# Mutating a nanobody against cysteine desulfurase

Target, cysteine desulfurase from Carnobacteriaceae: MKSNTQSLPGGTTRYGISDQAVRYTLRDNAFSVTKNGNFQYERHLSKQLMDKRAPRLKISVSKDLTDLTISTVAPNGLKKIDLYKNDQRQDARIFAEQILDDLVANRVLEKVDP

Starting nanobody, numbered sequentially along its chain: QVQLQESGGGLVQAGGSLRLSCAASGSFNSLSIVGWYRQAPGKEREFVATIFGKDFTDYADSVKGRFTISRDNAKNTVYLQMNSLKPEDTAVYYCAVDPNFIPPVAESEVYWGQGTQVTVSS

This is the structural model for those sequences.
């Protein structure tokens, strides 16, 4: 099974879907199943509960576990943003990196060489 | 859906220690943000501490250095170790979980426990 590699927009670390991942791995790690059977993870990037003013991290995985998408968007979800371009986005950037590191630790994702 | 139950509150002398526990029924994982909040009589609920993952933590300035949040994902439990307690720490302490992983673009909901009373006598 082959998957694309992705990075956070503006980032240099690349991620792929772990070769150990199966469908329940995704569901056990906060992914929901969409109507088309794909997997989706999305959250605001703030440690403050209910902080809807923070940027969002979006991660999608195809149902056959071959296609990975990672994006970061404005709080309203409409505009793509670069967490690395603005120091005022540093907290959101650190949190997004922590989320991805946890997904790697849980065998959902893996870090890959460029 | 997550249900939360706090425990470990009680009456303690100033300078003493308590450890609060928050046990979750239903599943949550390391990707949830768990926090402690408190509310004293006549005041607004205020932030105390949050944790994401194993050790990605944040604390209110008033408790930094005295309180420590930790979690045990195998037991679905989060802890708040409270040391060097002061009378101004007297409040009902609430555990809260933000399981903000329900796509797409769904509004996240924070789950709150019923609270546990902490009373610090001088």
């Amino acid at each position: 099974m082959k998957s694309n590699t992705q990075s956070l927009p503006g980032g240099t670390t690349r991620y792929g879907i772990s070769d150990q991942a199966v469908r329940y791995t995704l569901r056990d790690n906060a992914f929901s199943v969409t109507k088309n059977g794909n997997f989706q993870y999305e959250r605001h990037l703030s440690k403050q509960l209910m902080d809807k003013r923070a940027p969002r991290l979006k991660i999608s995985v195809s149902k056959d576990l071959t296609d990975l998408t990672i994006s970061t968007v404005a709080p309203n979800g409409l505009k793509k943003i670069d967490l690395y371009k603005n120091d005022q986005r540093q907290d959101a950037r650190i949190f997004a990196e922590q989320i991805l590191d946890d997904l790697v630790a849980n065998r959902v994702l893996e870090k890959v060489d460029p | 859906q997550v249900q939360l139950q706090e425990s470990g509150g009680g009456l303690v002398q100033a300078g003493g220690s308590l450890r609060l526990s928050c046990a979750a029924s239903g599943s949550f994982n390391s990707l949830s943000i768990v926090g402690w909040y408190r509310q004293a009589p006549g005041k607004e609920r205020e932030f105390v501490a949050t944790i994401f993952g194993k050790d990605f933590t944040d604390y209110a300035d008033s408790v930094k250095g005295r309180f420590t949040i930790s979690r045990d994902n195998a037991k679905n439990t989060v802890y708040l170790q409270m040391n060097s307690l002061k009378p101004e720490d007297t409040a009902v302490y609430y555990c809260a979980v933000d399981p903000n992983f329900i796509p797409p673009v769904a509004e996240s909901e924070v789950y709150w426990g019923q609270g546990t009373q902490v009373t610090v006598s001088s």

All structures and binding outcomes described here were computed rather than measured.

## Round 1: I33→L and K54→S

The nanobody received I33→L in CDR1 and K54→S in CDR2, and the predicted effect was positive. Isoleucine had packed against target R43, K47, L49 and F95; leucine, which branches farther from the backbone, kept all but F95. Neither residue at position 54 touched the target consistently. Hydrogen bonds from binder S30 to target N106 and from the binder's L31 backbone to target R43 disappeared.

These contacts did not explain the gain, and neither mutation could be credited alone. Both entered the baseline, the best design so far.

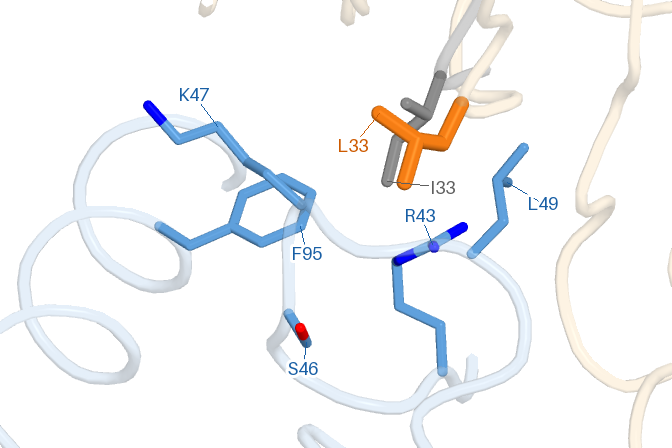
I33→L beside target R43, K47, L49 and F95, with the old side chain in gray, the new one in orange and target residues in blue. Here and below, any dashes link polar atoms that lie close in one sampled model; the text goes by what most predictions agree on, which may be fewer bonds.

## Round 2: G53→E

G53→E in CDR2 had a strongly negative predicted effect. Glycine had only grazed D102 on a target helix, and the glutamate variant could not be placed reliably on the target. Added bulk and a negative charge near that aspartate may both have been unfavorable. Glycine was retained.

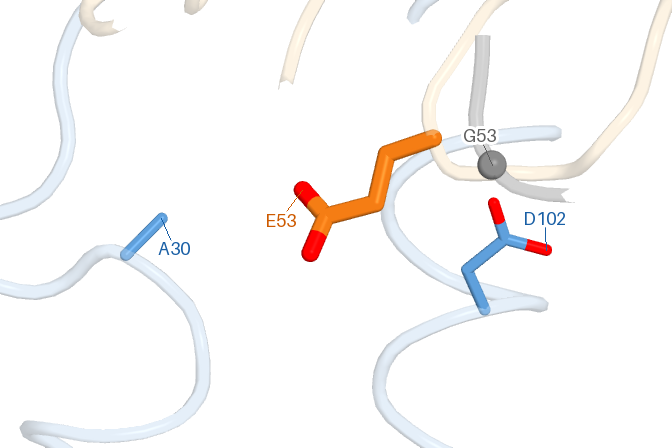
G53→E near target A30 and D102, with the variant laid onto the earlier design's pose.

## Round 3: F101→D

For F101→D in CDR3, the predicted effect was negative. Phenylalanine had packed against target R43 while its backbone hydrogen-bonded to that of E42, on the same target strand. Aspartate only brushed E42, R43 and H44, although binder S30 regained its bond to target N106. A short, charged side chain probably supported the backbone pairing poorly, especially beside the acidic E42. The baseline stood.

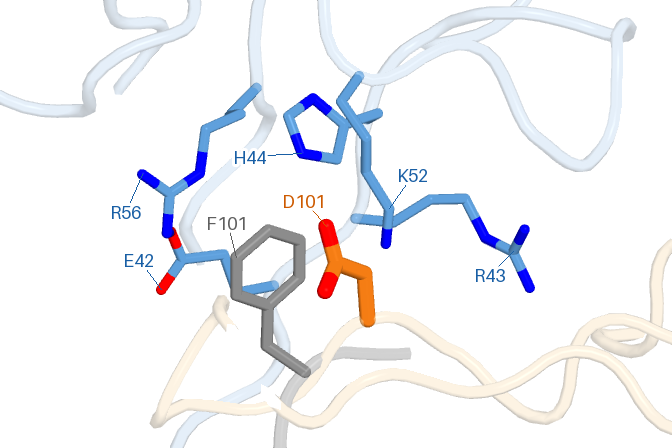
F101→D with target E42, R43, H44, K52 and R56.

## Round 4: V110→A

V110→A, late in CDR3, was predicted to be essentially neutral. Valine had rested on L49 and M50 in a target loop, whereas the smaller alanine reached only M50. The contact with L49 therefore seemed dispensable at this position, but removing it offered no advantage, and valine stayed.

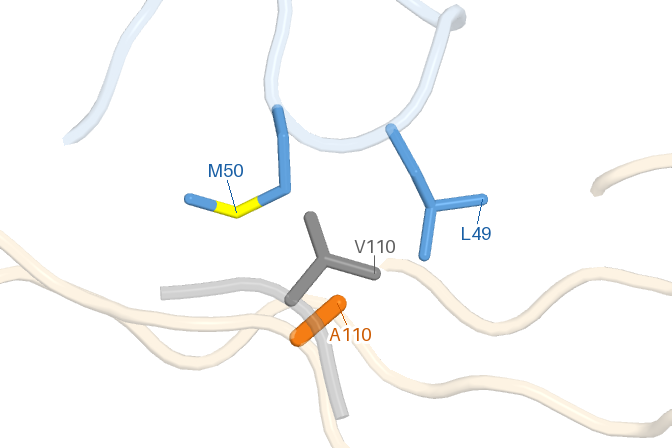
V110→A next to target L49 and M50.

## Round 5: F56→Y and V110→P

Combining F56→Y in CDR2 with V110→P in CDR3 left predicted binding about the same. Tyrosine preserved the aromatic ring and its packing against target K47 and the helical residues I94, F95 and Q98. Proline, like alanine before it, kept target M50 and gave up L49. Both appeared to be tolerated, at least together, and neither was adopted.

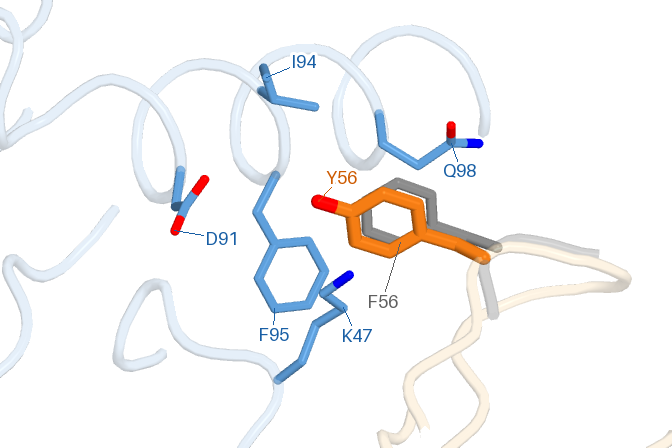
F56→Y among target K47, D91, I94, F95 and Q98.

## Round 6: G35→W

The predicted effect of G35→W in CDR1 was strongly negative. Glycine had made only a glancing contact with target L49, and with tryptophan no dependable binding arrangement emerged. The large indole ring probably took up space that the target loop needed in order to approach the nanobody. The mutation was discarded.

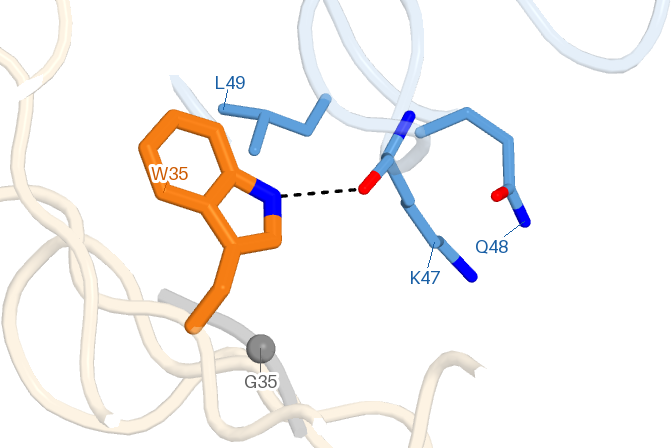
G35→W beside target K47, Q48 and L49.

## Round 7: N100→P

N100→P in CDR3 produced a positive predicted effect. In the baseline, asparagine had packed against Y41 on a target strand; proline kept that contact and added the target's loop residue A30. Elsewhere, binder N29 gained a hydrogen bond to the backbone of target D28, and binder P103 settled against target T34.

Proline's ring restricts backbone rotation, so it may have held CDR3 in a suitable shape while supplying a compact nonpolar surface. This variant became the baseline.

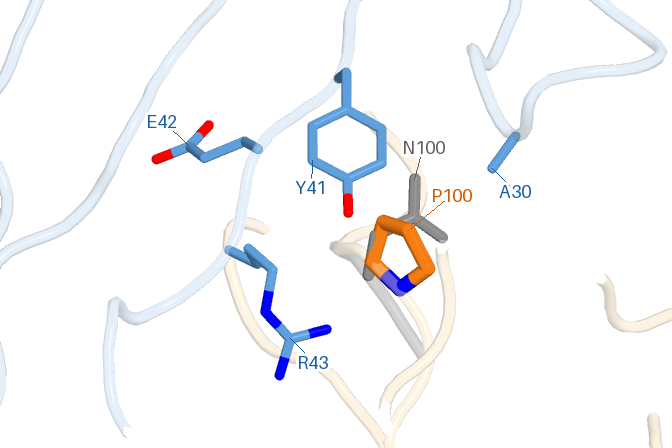
N100→P with target A30, Y41, E42 and R43.

## Round 8: P104→G

With P104→G, also in CDR3, the prediction was neutral. Neither residue made a lasting contact with the target. Binder W112 picked up target M50, while binder P103 lost target Q40. Although glycine allows much more backbone freedom, rigidity seemed to matter little at this point in the loop. The baseline kept P104.

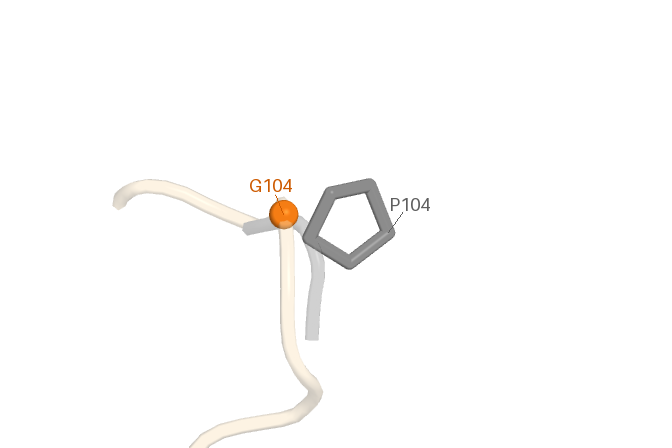
P104→G, with no target residue close enough to be drawn.

## Round 9: F101→M

F101→M in CDR3 had no appreciable predicted effect. In the current baseline, phenylalanine packed against target E42, R43, H44 and R56. Methionine lost R43 but kept the others, along with the backbone hydrogen bond to E42. Compared with the earlier aspartate, this suggested that the site needed a sizeable nonpolar side chain, though not necessarily an aromatic one. F101 remained.

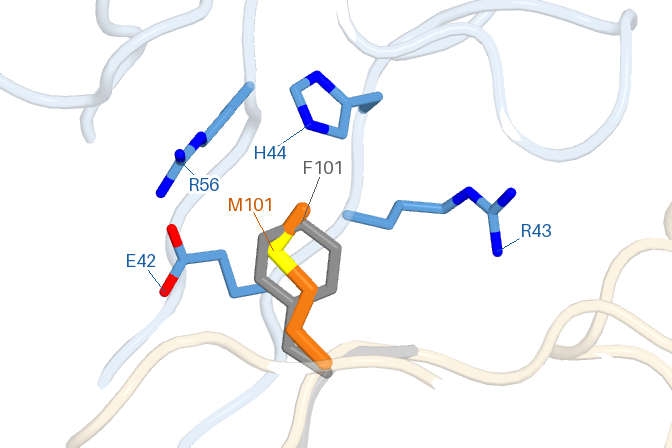
F101→M against target E42, R43, H44 and R56.

## Round 10: P100→R

The CDR3 mutation P100→R was strongly negative in its predicted effect. Arginine preserved proline's packing on target A30 and Y41 and added a hydrogen bond to the A30 backbone. Binder L31 lost target Y41, but other contacts appeared, linking binder S30, F47 and F52 to target N106, Q48 and Q98, respectively.

Additional contacts thus did not ensure a better prediction. Losing proline's backbone constraint, or fitting a long cation near target R43, may have outweighed them. Proline was kept.

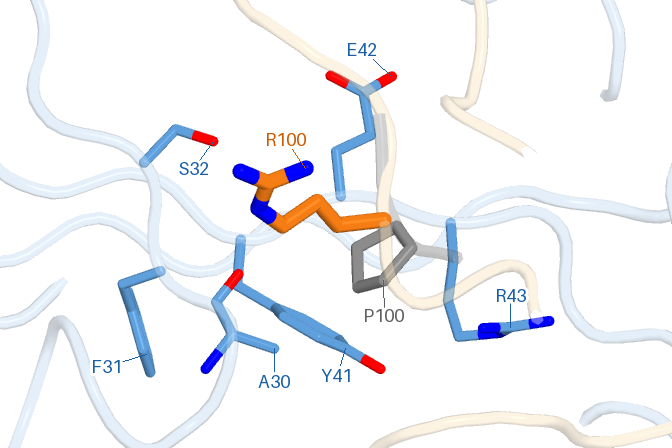
P100→R near target A30, Y41, E42 and R43.

## Round 11: L33→F and I102→Q

Together, L33→F in CDR1 and I102→Q in CDR3 gave a large negative predicted effect. Leucine had packed on target K47 and L49, but phenylalanine held only K47. Glutamine formed a hydrogen bond to target S32, which isoleucine had scarcely reached, and binder W112 gained target L49.

Meanwhile, binder F56 lost target K47 and I94, and binder L31 lost its backbone bond to target Y41. The interface appeared to have shifted, but this round could not assign the cause to either mutation. Both were dropped.

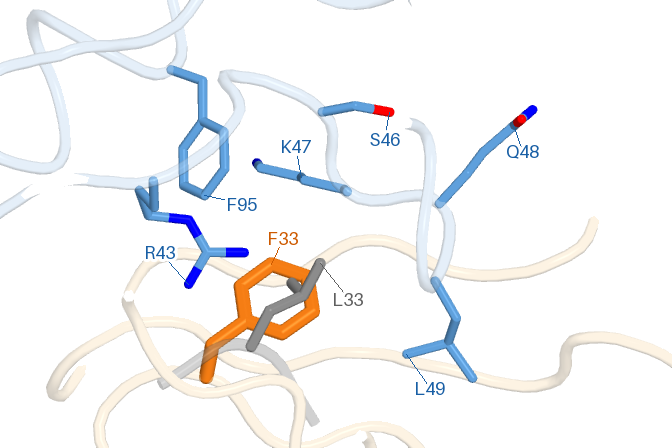
L33→F with target R43, K47, L49 and F95.

## Round 12: G35→K and P103→Q

When G35→K in CDR1 was paired with P103→Q in CDR3, the predicted effect was negative. Unlike glycine, lysine packed fully on target L49 and hydrogen-bonded to the K47 backbone. Glutamine kept proline's contacts with target S32, T34 and Q40, adding V33 and a backbone bond to S32. Binder L31 and W112 also gained target D102 and L49, respectively.

However, binder L33 lost target L49, and binder F56 lost target I94 and F95. Crowding at position 35 would fit the tryptophan result, although the loss of proline could also have contributed. The baseline was unchanged.

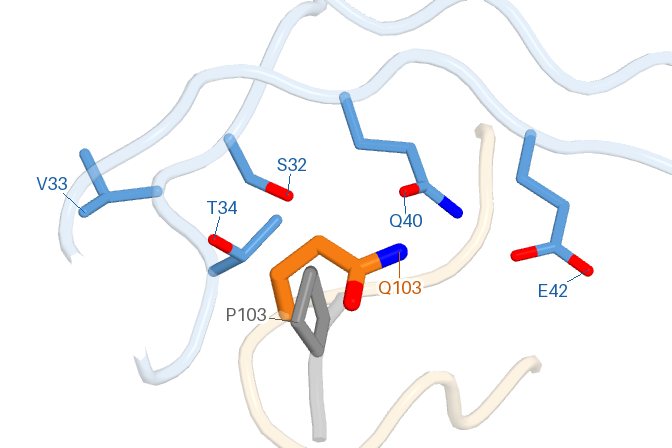
P103→Q along target S32, V33, T34, Q40 and E42.

## Round 13: L33→F

On its own, L33→F in CDR1 had a strongly negative predicted effect. The ring kept leucine's contacts with target K47 and L49 and extended to R43 and F95, while binder A106 gained a backbone bond to target R56. Yet binder F56 again lost target K47 and I94, and binder N29 lost its bond to target D28.

This mutation was therefore sufficient for a large predicted loss without I102→Q. The rigid ring probably displaced neighboring packing in a site better suited to an aliphatic side chain. Leucine stayed.

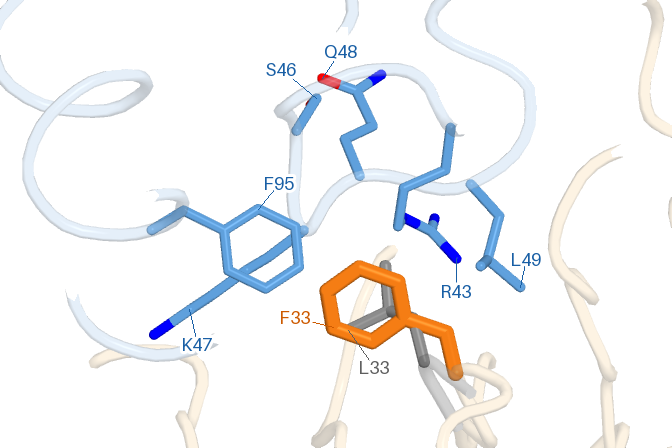
L33→F alone, beside target R43, K47, L49 and F95.

## Round 14: P100→I

P100→I in CDR3 brought a large negative predicted effect. Where proline had packed on target A30 and Y41, isoleucine merely skimmed A30. Binder L31 lost both of those target residues, and binder D98 lost its backbone bond to target R43. As with arginine, binder F47 and F52 gained target Q48 and Q98.

Since a nonpolar replacement also fared poorly, proline's compact shape and constrained backbone seemed more important than hydrophobicity alone. P100 was retained.

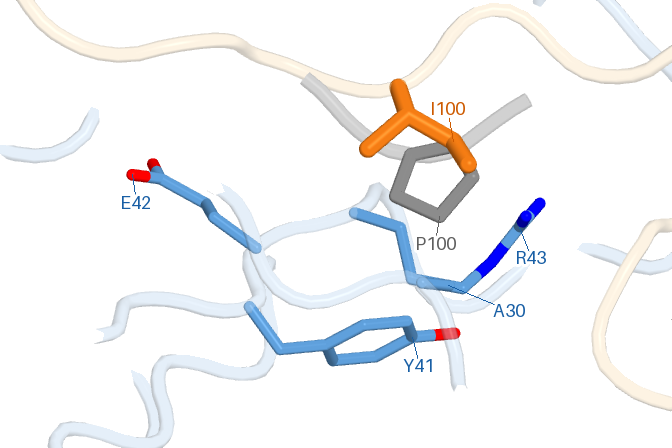
P100→I near target A30, Y41, E42 and R43.

## Round 15: D98→E

The predicted effect of D98→E in CDR3 was positive. Glutamate preserved all of aspartate's interactions: a salt bridge and a backbone hydrogen bond with target R43, packing on L49, and a hydrogen bond to the M50 backbone. Binder D58 gained a hydrogen bond to target Q48, while binder N29 lost its bond to target D28 and binder L31 lost target A30.

The extra methylene may have let the carboxylate reach its partners with less strain, though the contacts alone did not establish this. E98 joined the baseline.

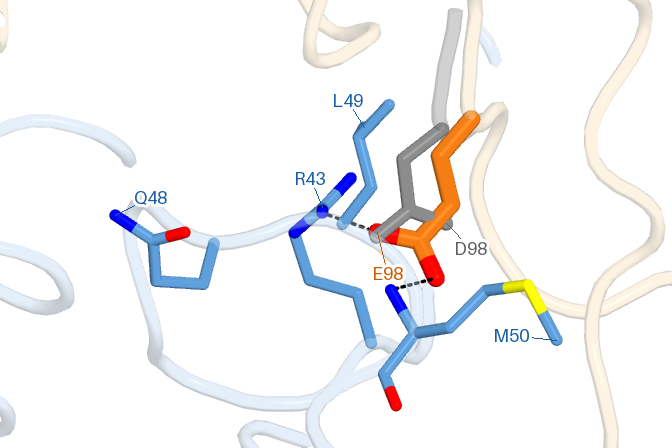
D98→E with target R43, Q48, L49 and M50.

## Round 16: S32→N

S32→N in the nanobody's CDR1 was neutral in the prediction. Serine and asparagine both made only marginal contact with target R43, so the larger polar side chain apparently found nothing useful to engage. The mutation was not carried forward.

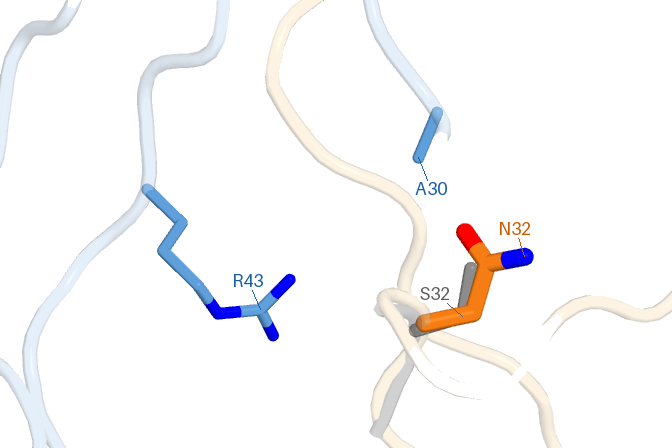
S32→N near target A30 and R43.

## The resulting nanobody

The best design carried I33→L, K54→S, D98→E and N100→P. Its predicted binding was much better than that of the starting nanobody, and its interface was modelled with confidence.

Final sequence: QVQLQESGGGLVQAGGSLRLSCAASGSFNSLSLVGWYRQAPGKEREFVATIFGSDFTDYADSVKGRFTISRDNAKNTVYLQMNSLKPEDTAVYYCAVEPPFIPPVAESEVYWGQGTQVTVSS

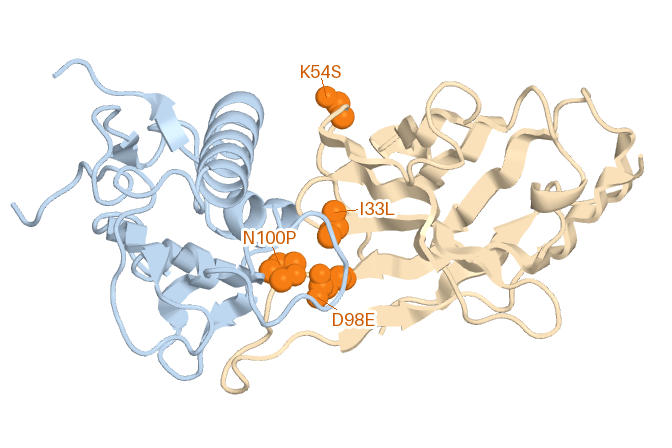
The whole final complex, with the target in pale blue, the binder in pale orange and side chains that differ from the start as orange spheres.

## What the predictions favored on this target

Along the target's Y41–H44 strand, the predictions favored an acidic residue at binder position 98 to pair with target R43, with glutamate ahead of aspartate. They preferred proline at 100, against target A30 and Y41, and a sizeable nonpolar residue at 101, either phenylalanine or methionine, whose backbone paired with target E42. Binder L31 also engaged target Y41, while binder P103 covered target S32, T34 and Q40.

The target's K47–M50 loop and the helix containing F95 were met largely by nonpolar side chains. The favored arrangement placed binder L33 against target K47 and L49, framework Y37 on target L49, and aromatic rings at binder positions 52 and 56 against the helix. Polar support came from binder T50 and T57 to target K47, binder D58 to target Q48, and a salt bridge between binder E107 and target K52. Binder positions 32, 104 and 110 tolerated the substitutions tried.

The predictions argued against phenylalanine at binder position 33, bulk in place of G35, glutamate at 53, arginine or isoleucine at 100, and aspartate at 101. New contacts were a poor bargain when they came with the loss of established packing, particularly that of binder L31 on target Y41 or binder F56 on the target helix.